Substitutions in a minibinder against dethiobiotin synthetase BioD

The target was BioD from Planctomycetia, an ATP-dependent dethiobiotin synthetase of the biotin biosynthesis pathway. The binder had 83 residues.

Target sequence: MLFVTGTDTAVGKTHAATVLLHELQRLGFQVGVYKPVCSGAEIDAADAVAPASAQQYFWSDIRRLQRACALPATITDICPQRFLAPLAPNVAAAAEGRQVDDDLLSGGLDAWQNRCEFMLIEGAGGLYCPLSDRSTVFDLLQQLNCPVIVVAGNRLGVISHTRMTVELLRQSGRSVAGIILNEIVPPDPGDDDVSRSGNALQLQKWLPEIPLLQIGWNGTHLQSADCRLSVQEWLTATAAAAAHCWKTRMNTEVDARS

Starting binder: MSKKFPKSVFGNPDDEEAENHDNALKNGKDNPDAQEGLTELIKKFATPERKKELHKYIEELKEEAEEEGDEEQIEFYEKLLKL

Predicted structure:
């Protein structure tokens, strides 16, 4: 298992997860995708005027993960708990007269048994984002106890937000496998490279022991921010750690269910 | 008939899902999360035509709350009708 979390909402977590998934699949890994809970449904413009029985909701994050995944997977396999309102999942669930099922947050992974080498799990918002009335992303991360990828949006405040996220993970004993610095603003010809490298250099200065990778604006590949880091070697090592955690979980969950 | 949540508002064909939305609406005074979530659902998904249908239903629910003297439920419905 490999958990992708963000420093905040709107940092491009889903984009970074799909790029990471494509890179892993290009190396031949069989990777499942999972989002424990999703809120904020959309309707295609053509469906907005249709009768209610003809309308179909979609969730952008789930659709993107499904399209990026080489393995066959249903929307329910990827995200068993889906809600309409563009709010925190616990609030969105209440509007539908529902509650988020805490056991299903991790239990939904069982649908992937014997279907993949490991799971790529995308969180919601940042670490303290509520998933239910009782649990945050951080609570789920501690339960899963797997390597974590931190996606950071390259904008004002990224140094502080990334350090707070990483410090919280480290203090909890979580393994931070890497940081992905994602470009979230279109490039401006002239000074773009200098502006983007400034935050990468500061992240390397303040977090020198964590691998730092980058995704350019609408980029489709991971780039190393550190010339000493091979992206392929990092992907291979990260996949090995993720596969170990996945195998351990599947053996433990089978025994616990007796 | 007029006592059922209008399925056309949120584009949900499942009877169980419609009942869940209806329960959230009828019990909304006691659940601030449901109040916030229903507000955002109406703002995002209710077209003028769907909103008109929902408002008719909410007016009926408000009349029932007025008969029962449920001032908190009346206030909640009045907030939704302003959307």
């Amino acid at each position: 298992m490999l958990f992708v979390t963000g420093t905040d909402t709107a940092v491009g977590k889903t984009h970074a997860a799909t790029v990471l998934l494509h890179e892993l699949q290009r190396l031949g890994f069989q990777v499942g995708v999972y989002k424990p809970v999703c809120s904020g449904a959309e309707i295609d413009a053509a469906d907005a005027v249709a009768p209610a029985s003809a309308q179909q909701y979609f969730w952008s994050d789930i659709r993107r993960l499904q399209r990026a995944c080489a393995l066959p997977a249903t929307i329910t396999d990827i995200c068993p708990q889906r809600f309409l309102a563009p709010l925190a999942p616990n609030v969105a669930a209440a509007a539908e007269g529902r509650q988020v099922d805490d056991d299903l947050l991790s239990g939904g992974l069982d649908a992937w048994q014997n279907r993949c080498e490991f799971m790529l799990i995308e969180g919601a918002g940042g670490l303290y984002c509520p998933l239910s009335d009782r649990s945050t992303v951080f609570d789920l991360l501690q339960q899963l106890n797997c390597p974590v990828i931190v996606v950071a949006g390259n904008r004002l405040g990224v140094i502080s937000h990334t350090r707070m996220t990483v410090e919280l993970l480290r203090q909890s004993g979580r393994s931070v496998a890497g940081i992905i610095l994602n470009e979230i603003v279109p490039p401006d010809p002239g000074d773009d490279d200098v502006s983007r490298s400034g935050n990468a250099l500061q992240l390397q200065k303040w977090l020198p022991e964590i691998p730092l990778l980058q995704i350019g604006w609408n980029g489709t590949h991971l780039q190393s921010a550190d010339c000493r880091l091979s992206v392929q070697e990092w992907l291979t090592a990260t996949a090995a750690a993720a596969a170990h955690c996945w195998k351990t979980r599947m053996n433990t969950e089978v025994d616990a269910r007796s | 008939m007029s006592k059922k949540f209008p399925k056309s508002v949120f584009g949900n064909p499942d009877d169980e899902e419609a009942e869940n939305h209806d329960n959230a609406l009828k019990n909304g005074k006691d659940n601030p999360d449901a109040q916030e979530g229903l507000t955002e659902l109406i703002k995002k998904f209710a077209t003028p035509e769907r909103k008109k249908e929902l408002h008719k239903y909410i007016e009926e629910l408000k009349e029932e709350a007025e008969e029962e003297g449920d001032e908190e439920q009346i206030e909640f419905y009045e907030k939704l009708l302003k959307l």

The site included one stretch of the target around A41, I43 and Y57, and another running from the L84–L87 loop into a helix bearing V91, A94, A95 and E96. All structures and binding outcomes described here came from prediction rather than measurement.

Trial 1. In V9→L/E40→A, the binder's loop residue V9 had made no lasting target contact, while E40, in helix 2, had rested against target L87. Binding was predicted to improve, and both substitutions were kept. L9 also made no lasting contact, and A40 still met L87. Binder N20 reached target G97, while binder A24 eased away from target A95. Alanine may suit a leucine neighbour better than a charged side chain does, but neither substitution was tested alone.

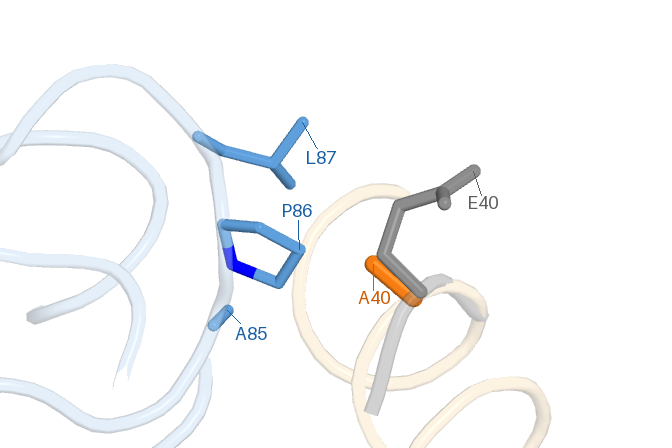
E40→A beside target A85, P86 and L87, with the old side chain gray, the new one orange and target residues blue. Each close-up shows one of several predicted models, with close polar atoms joined by dashes; some don't hold up in repeat predictions, and the text doesn't count them.

Trial 2. S8→E replaced a loop serine that had only grazed target A52. The substitution strengthened modelled binding and was carried forward. E8 lay against target A52 and S53, probably helped by its longer reach. A backbone hydrogen bond to target Y57 passed from binder G11 to L9, and binder H21 gained one to target E96, although binder F45 lost touch with target L84.

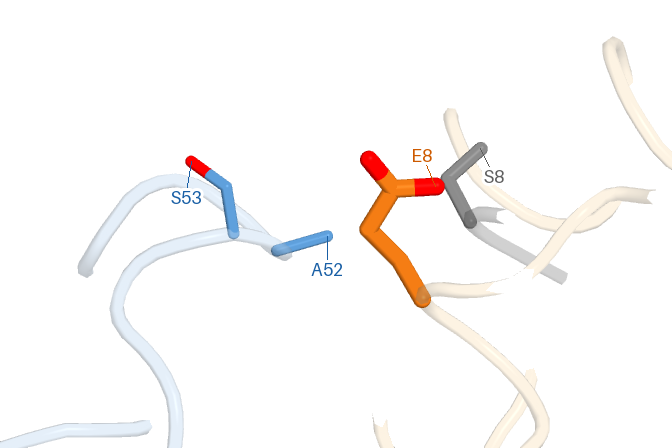
S8→E with target A52 and S53.

Trial 3. E36→H altered a helix 2 residue lying across target L87 and V91. Carrying it, the binder was predicted to be weaker than the best design so far. H36 touched the same pair, while target S53 exchanged its contact with binder E8 for one with N12. These contacts did not readily explain the decline.

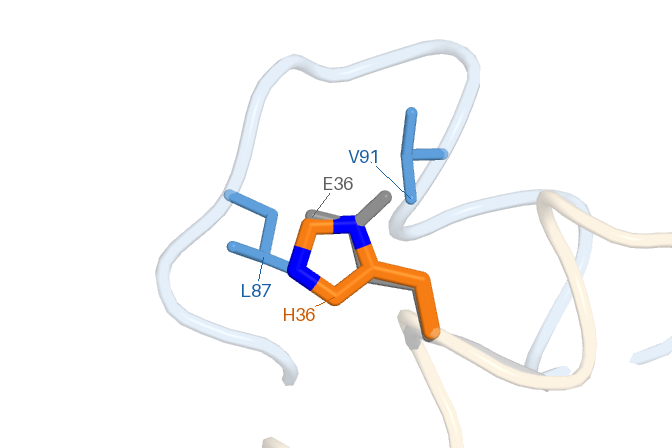
E36→H with target L87 and V91.

Trial 4. In N20→H/G37→A, N20 of helix 1 had contacted target G97, and G37 of helix 2 had skimmed target A85, L87, V91 and A95. The computed complex appeared much less stable than that of the best design so far. No reliable binding arrangement emerged. Glycine may let the helix approach where even a methyl group would crowd the target, though the histidine could also have been responsible.

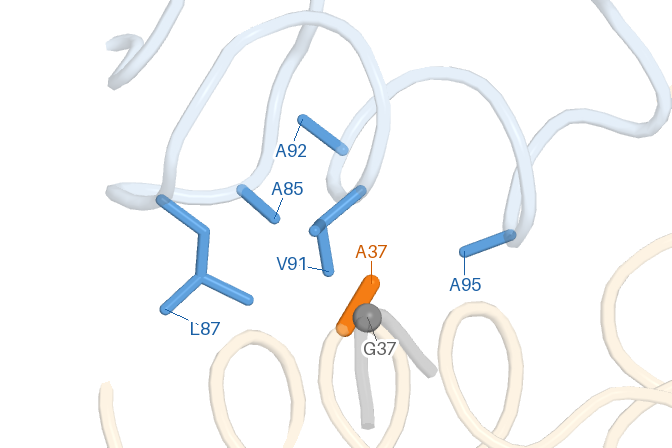
G37→A among target A85, L87, V91, A92 and A95.

Trial 5. N20→D/R50→L again changed the binder's neighbour of target G97, along with a helix 3 arginine that had touched target A52 and hydrogen-bonded to Q55. This binder was expected to bind less avidly than the best design so far. D20 still met G97, but L50 only brushed A52, and binder F45 regained target L84. Leucine's inability to form a side-chain hydrogen bond, or the new negative charge near target E96, may have been the cost.

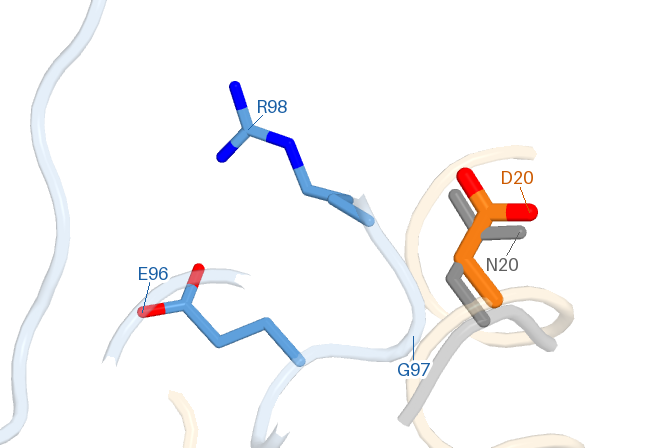
N20→D with target E96, G97 and R98.

Trial 6. In A24→Y/N31→M, A24 of helix 1 had lightly touched target A94 through G97, and loop residue N31 had grazed target A94. Predicted binding was severely impaired. The binder could not be placed with confidence. A tyrosine ring may have been too large at position 24, but its effect was inseparable from the methionine's.

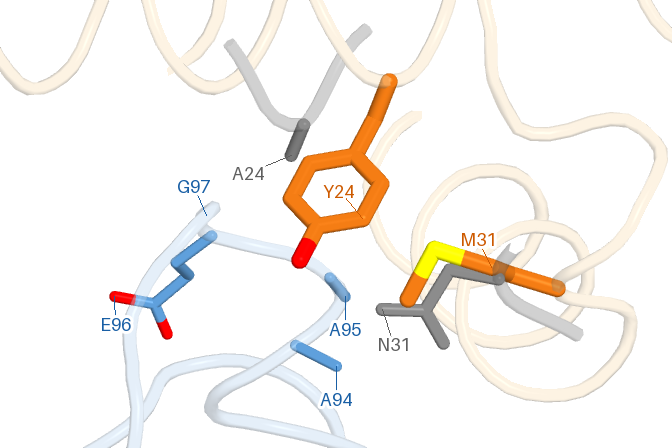
A24→Y/N31→M with target A94, A95, E96 and G97.

Trial 7. F45→W changed the helix 2 ring that sat against target A41, I43 and Y57. The substitution weakened modelled binding. W45 kept all three partners, but binder L9 lost its backbone hydrogen bond to Y57. The larger ring possibly disturbed the way the binder's loop met that tyrosine.

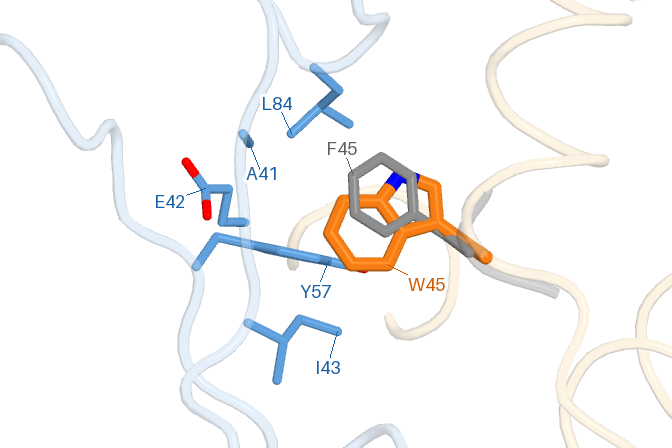
F45→W with target A41, E42, I43, Y57 and L84.

Trial 8. E36→I returned to the glutamate spanning target L87 and V91. With it, the binder was probably weaker in prediction than the best design so far. I36 touched only V91. Binder L9 and H21 lost their backbone hydrogen bonds to the target, while G11 and N12 gained bonds to target Y57 and S53. Since histidine had also fallen short, glutamate's flexibility or charge may matter here, despite its nonpolar neighbours.

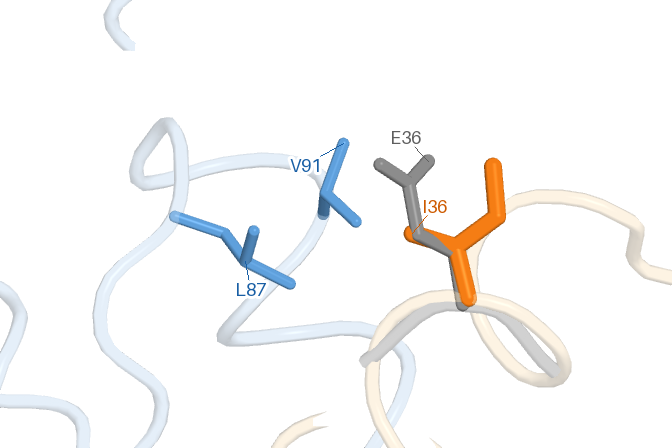
E36→I with target L87 and V91.

Trial 9. A24→L/A34→G replaced two binder alanines, the first lightly touching target A94 through G97 and the second, in helix 2, resting on target A94. The predicted complex appeared far less stable than that of the best design so far. It had no dependable arrangement. Leucine may have crowded position 24, as suspected for tyrosine, while glycine removed a contacting methyl group and may have loosened the helix.

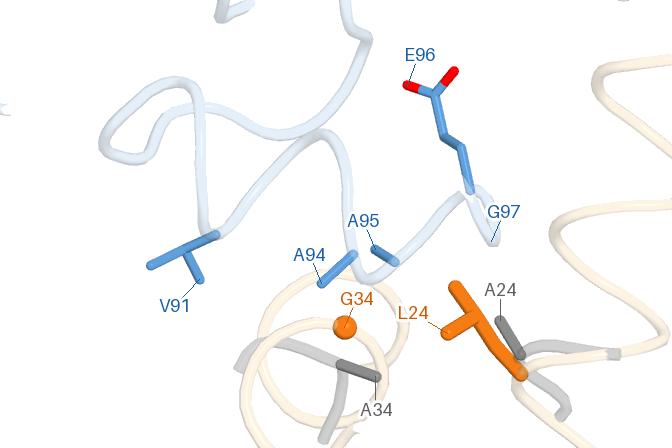
A24→L/A34→G, laid onto the earlier design's pose, with target V91 and A94 through G97.

Trial 10. F45→Y added a hydroxyl to the ring contacting target A41, I43 and Y57. This binder was expected to bind much less avidly than the best design so far. Y45 hydrogen-bonded to the backbone of target A41 and L84 and still touched I43 and Y57, whose bond to the binder backbone shifted from L9 to G11. The new bonds may not have repaid the cost of fitting a polar group into a largely nonpolar space.

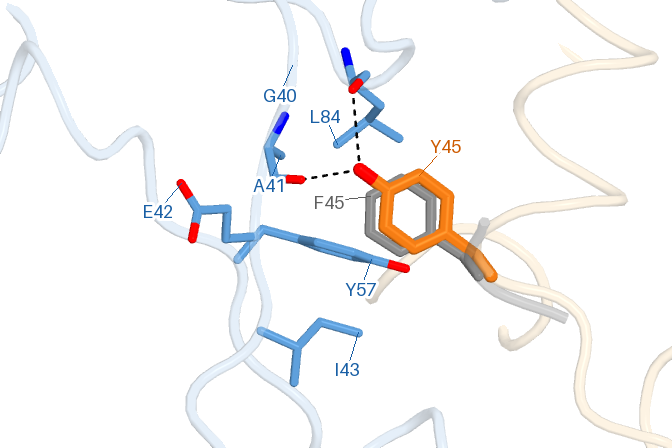
F45→Y with target G40 through I43, Y57 and L84.

Trial 11. G28→A changed a helix 1 glycine that had no persistent target contact. Binding was predicted to improve, and the substitution was retained. A28 likewise stayed clear of the target, so contacts offered no explanation. Alanine favors helices more than glycine does and may have steadied the binder's fold.

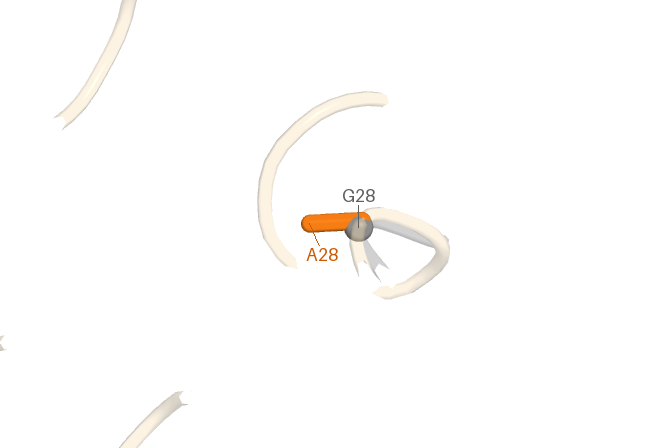
G28→A, with no target residue near enough to be drawn.

Trial 12. In A34→I/F45→Y, A34 had rested on target A94, and F45 on target A41, I43 and Y57. The pair greatly weakened modelled binding. I34 still touched A94. Y45 again bonded to the backbone of target A41 and L84 but no longer met I43, and binder L38 lost target A95. Tyrosine alone had already been very costly, so little could be concluded about isoleucine.

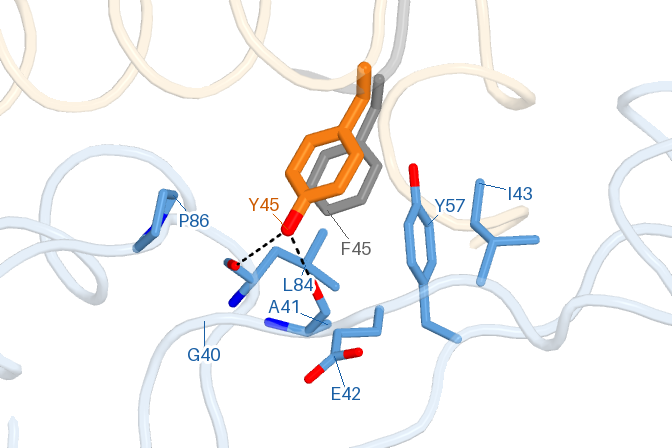
F45→Y with target G40 through I43, Y57, L84 and P86.

Trial 13. F45→V/R50→T replaced the ring against target A41, I43 and Y57, and an arginine that by now touched and hydrogen-bonded to Y57. Carrying both, the binder was predicted to be stronger, and it became the best design so far. V45 touched only Y57, and T50 hydrogen-bonded to target Q55. Binder F10 reached target L84 and binder N12 bonded to the backbone of target S53, while binder L9 and H21 lost their backbone bonds. Smaller side chains may have let the loop settle differently, though neither could be credited alone.

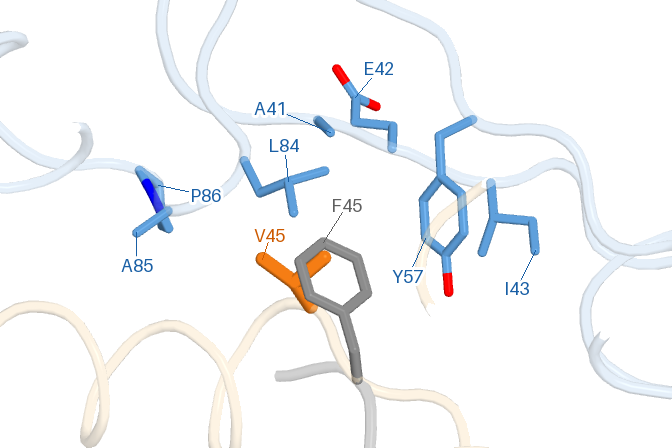
F45→V with target A41 through I43, Y57 and L84 through P86.

Trial 14. F10→E changed the loop phenylalanine lying against target Y57 and L84. The computed complex appeared far less stable than that of the best design so far. No trustworthy placement remained. The ring had probably anchored the loop on these aromatic and aliphatic side chains, a role for which a carboxylate is poorly suited.

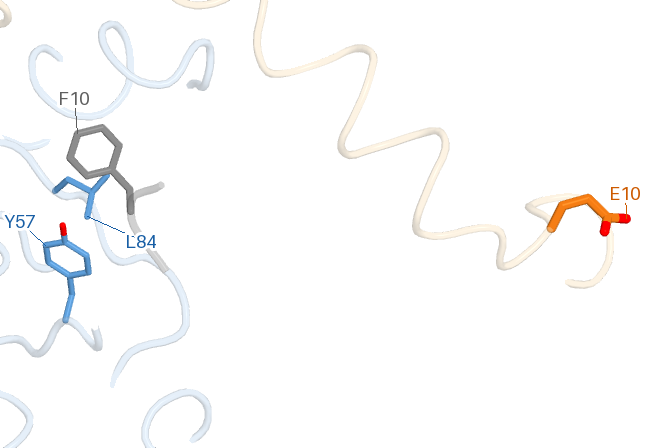
F10→E, laid onto the earlier design's pose, with target Y57 and L84.

Trial 15. In E8→K/A40→G, E8 had contacted target S53, and A40 target L87. This binder was expected to bind much less avidly than the best design so far. K8 only grazed target Q55 and Y57, and G40 only grazed target P86 and L87. Binder N12 and N20 also lost target S53 and G97, respectively. The charge reversal may have displaced the loop, or the glycine weakened helix 2 and its packing.

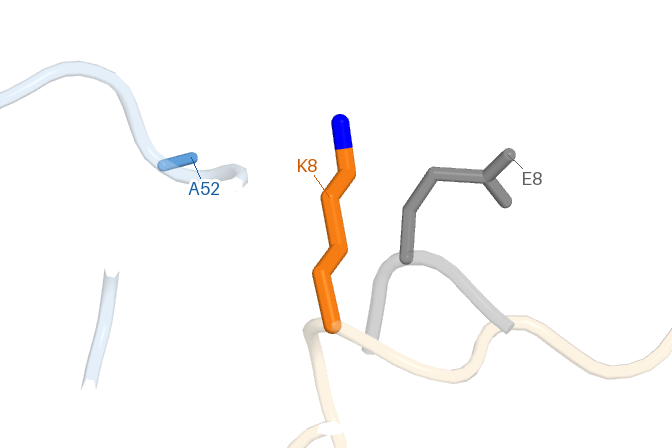
E8→K, with the old binder laid onto the new pose and target A52 drawn.

The best design overall came from trial 13 and carried S8→E/V9→L/G28→A/E40→A/F45→V/R50→T. Its interface was modelled with confidence, and its predicted binding was far better than that of the starting binder.

Final binder: MSKKFPKELFGNPDDEEAENHDNALKNAKDNPDAQEGLTALIKKVATPETKKELHKYIEELKEEAEEEGDEEQIEFYEKLLKL

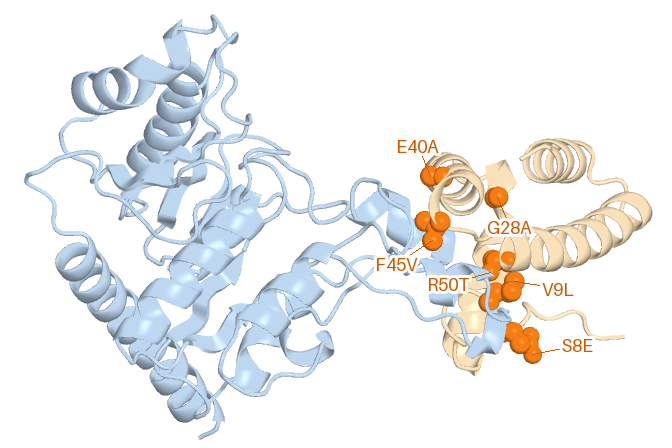
The final complex, with the target pale blue, the binder pale orange and side chains that differ from the start shown as orange spheres.

Against this target, the predictions favored a largely nonpolar interface with polar edges. Binder F10 supplied a hydrophobic ring against target Y57 and L84. Along helix 2, binder A34, L38, A40, L41 and V45 met target A94, A95, L87, L84 and Y57, respectively. At the edges, binder E8 and N12 met target S53, binder N20 and H21 met target G97 and E96, and binder T47 and T50 hydrogen-bonded to target Q55.

Single substitutions supported glutamate at binder positions 8 and 36, phenylalanine at 10 and helix-favoring alanine at 28. Paired substitutions more tentatively favored keeping A24, A34, G37 and A40 small, with valine at 45 alongside threonine at 50. The predictions argued against glutamate at 10, histidine or isoleucine at 36, and tryptophan or especially tyrosine at 45. Less certainly, they disfavored bulk at 24, lysine at 8, and glycine at 34 or 40.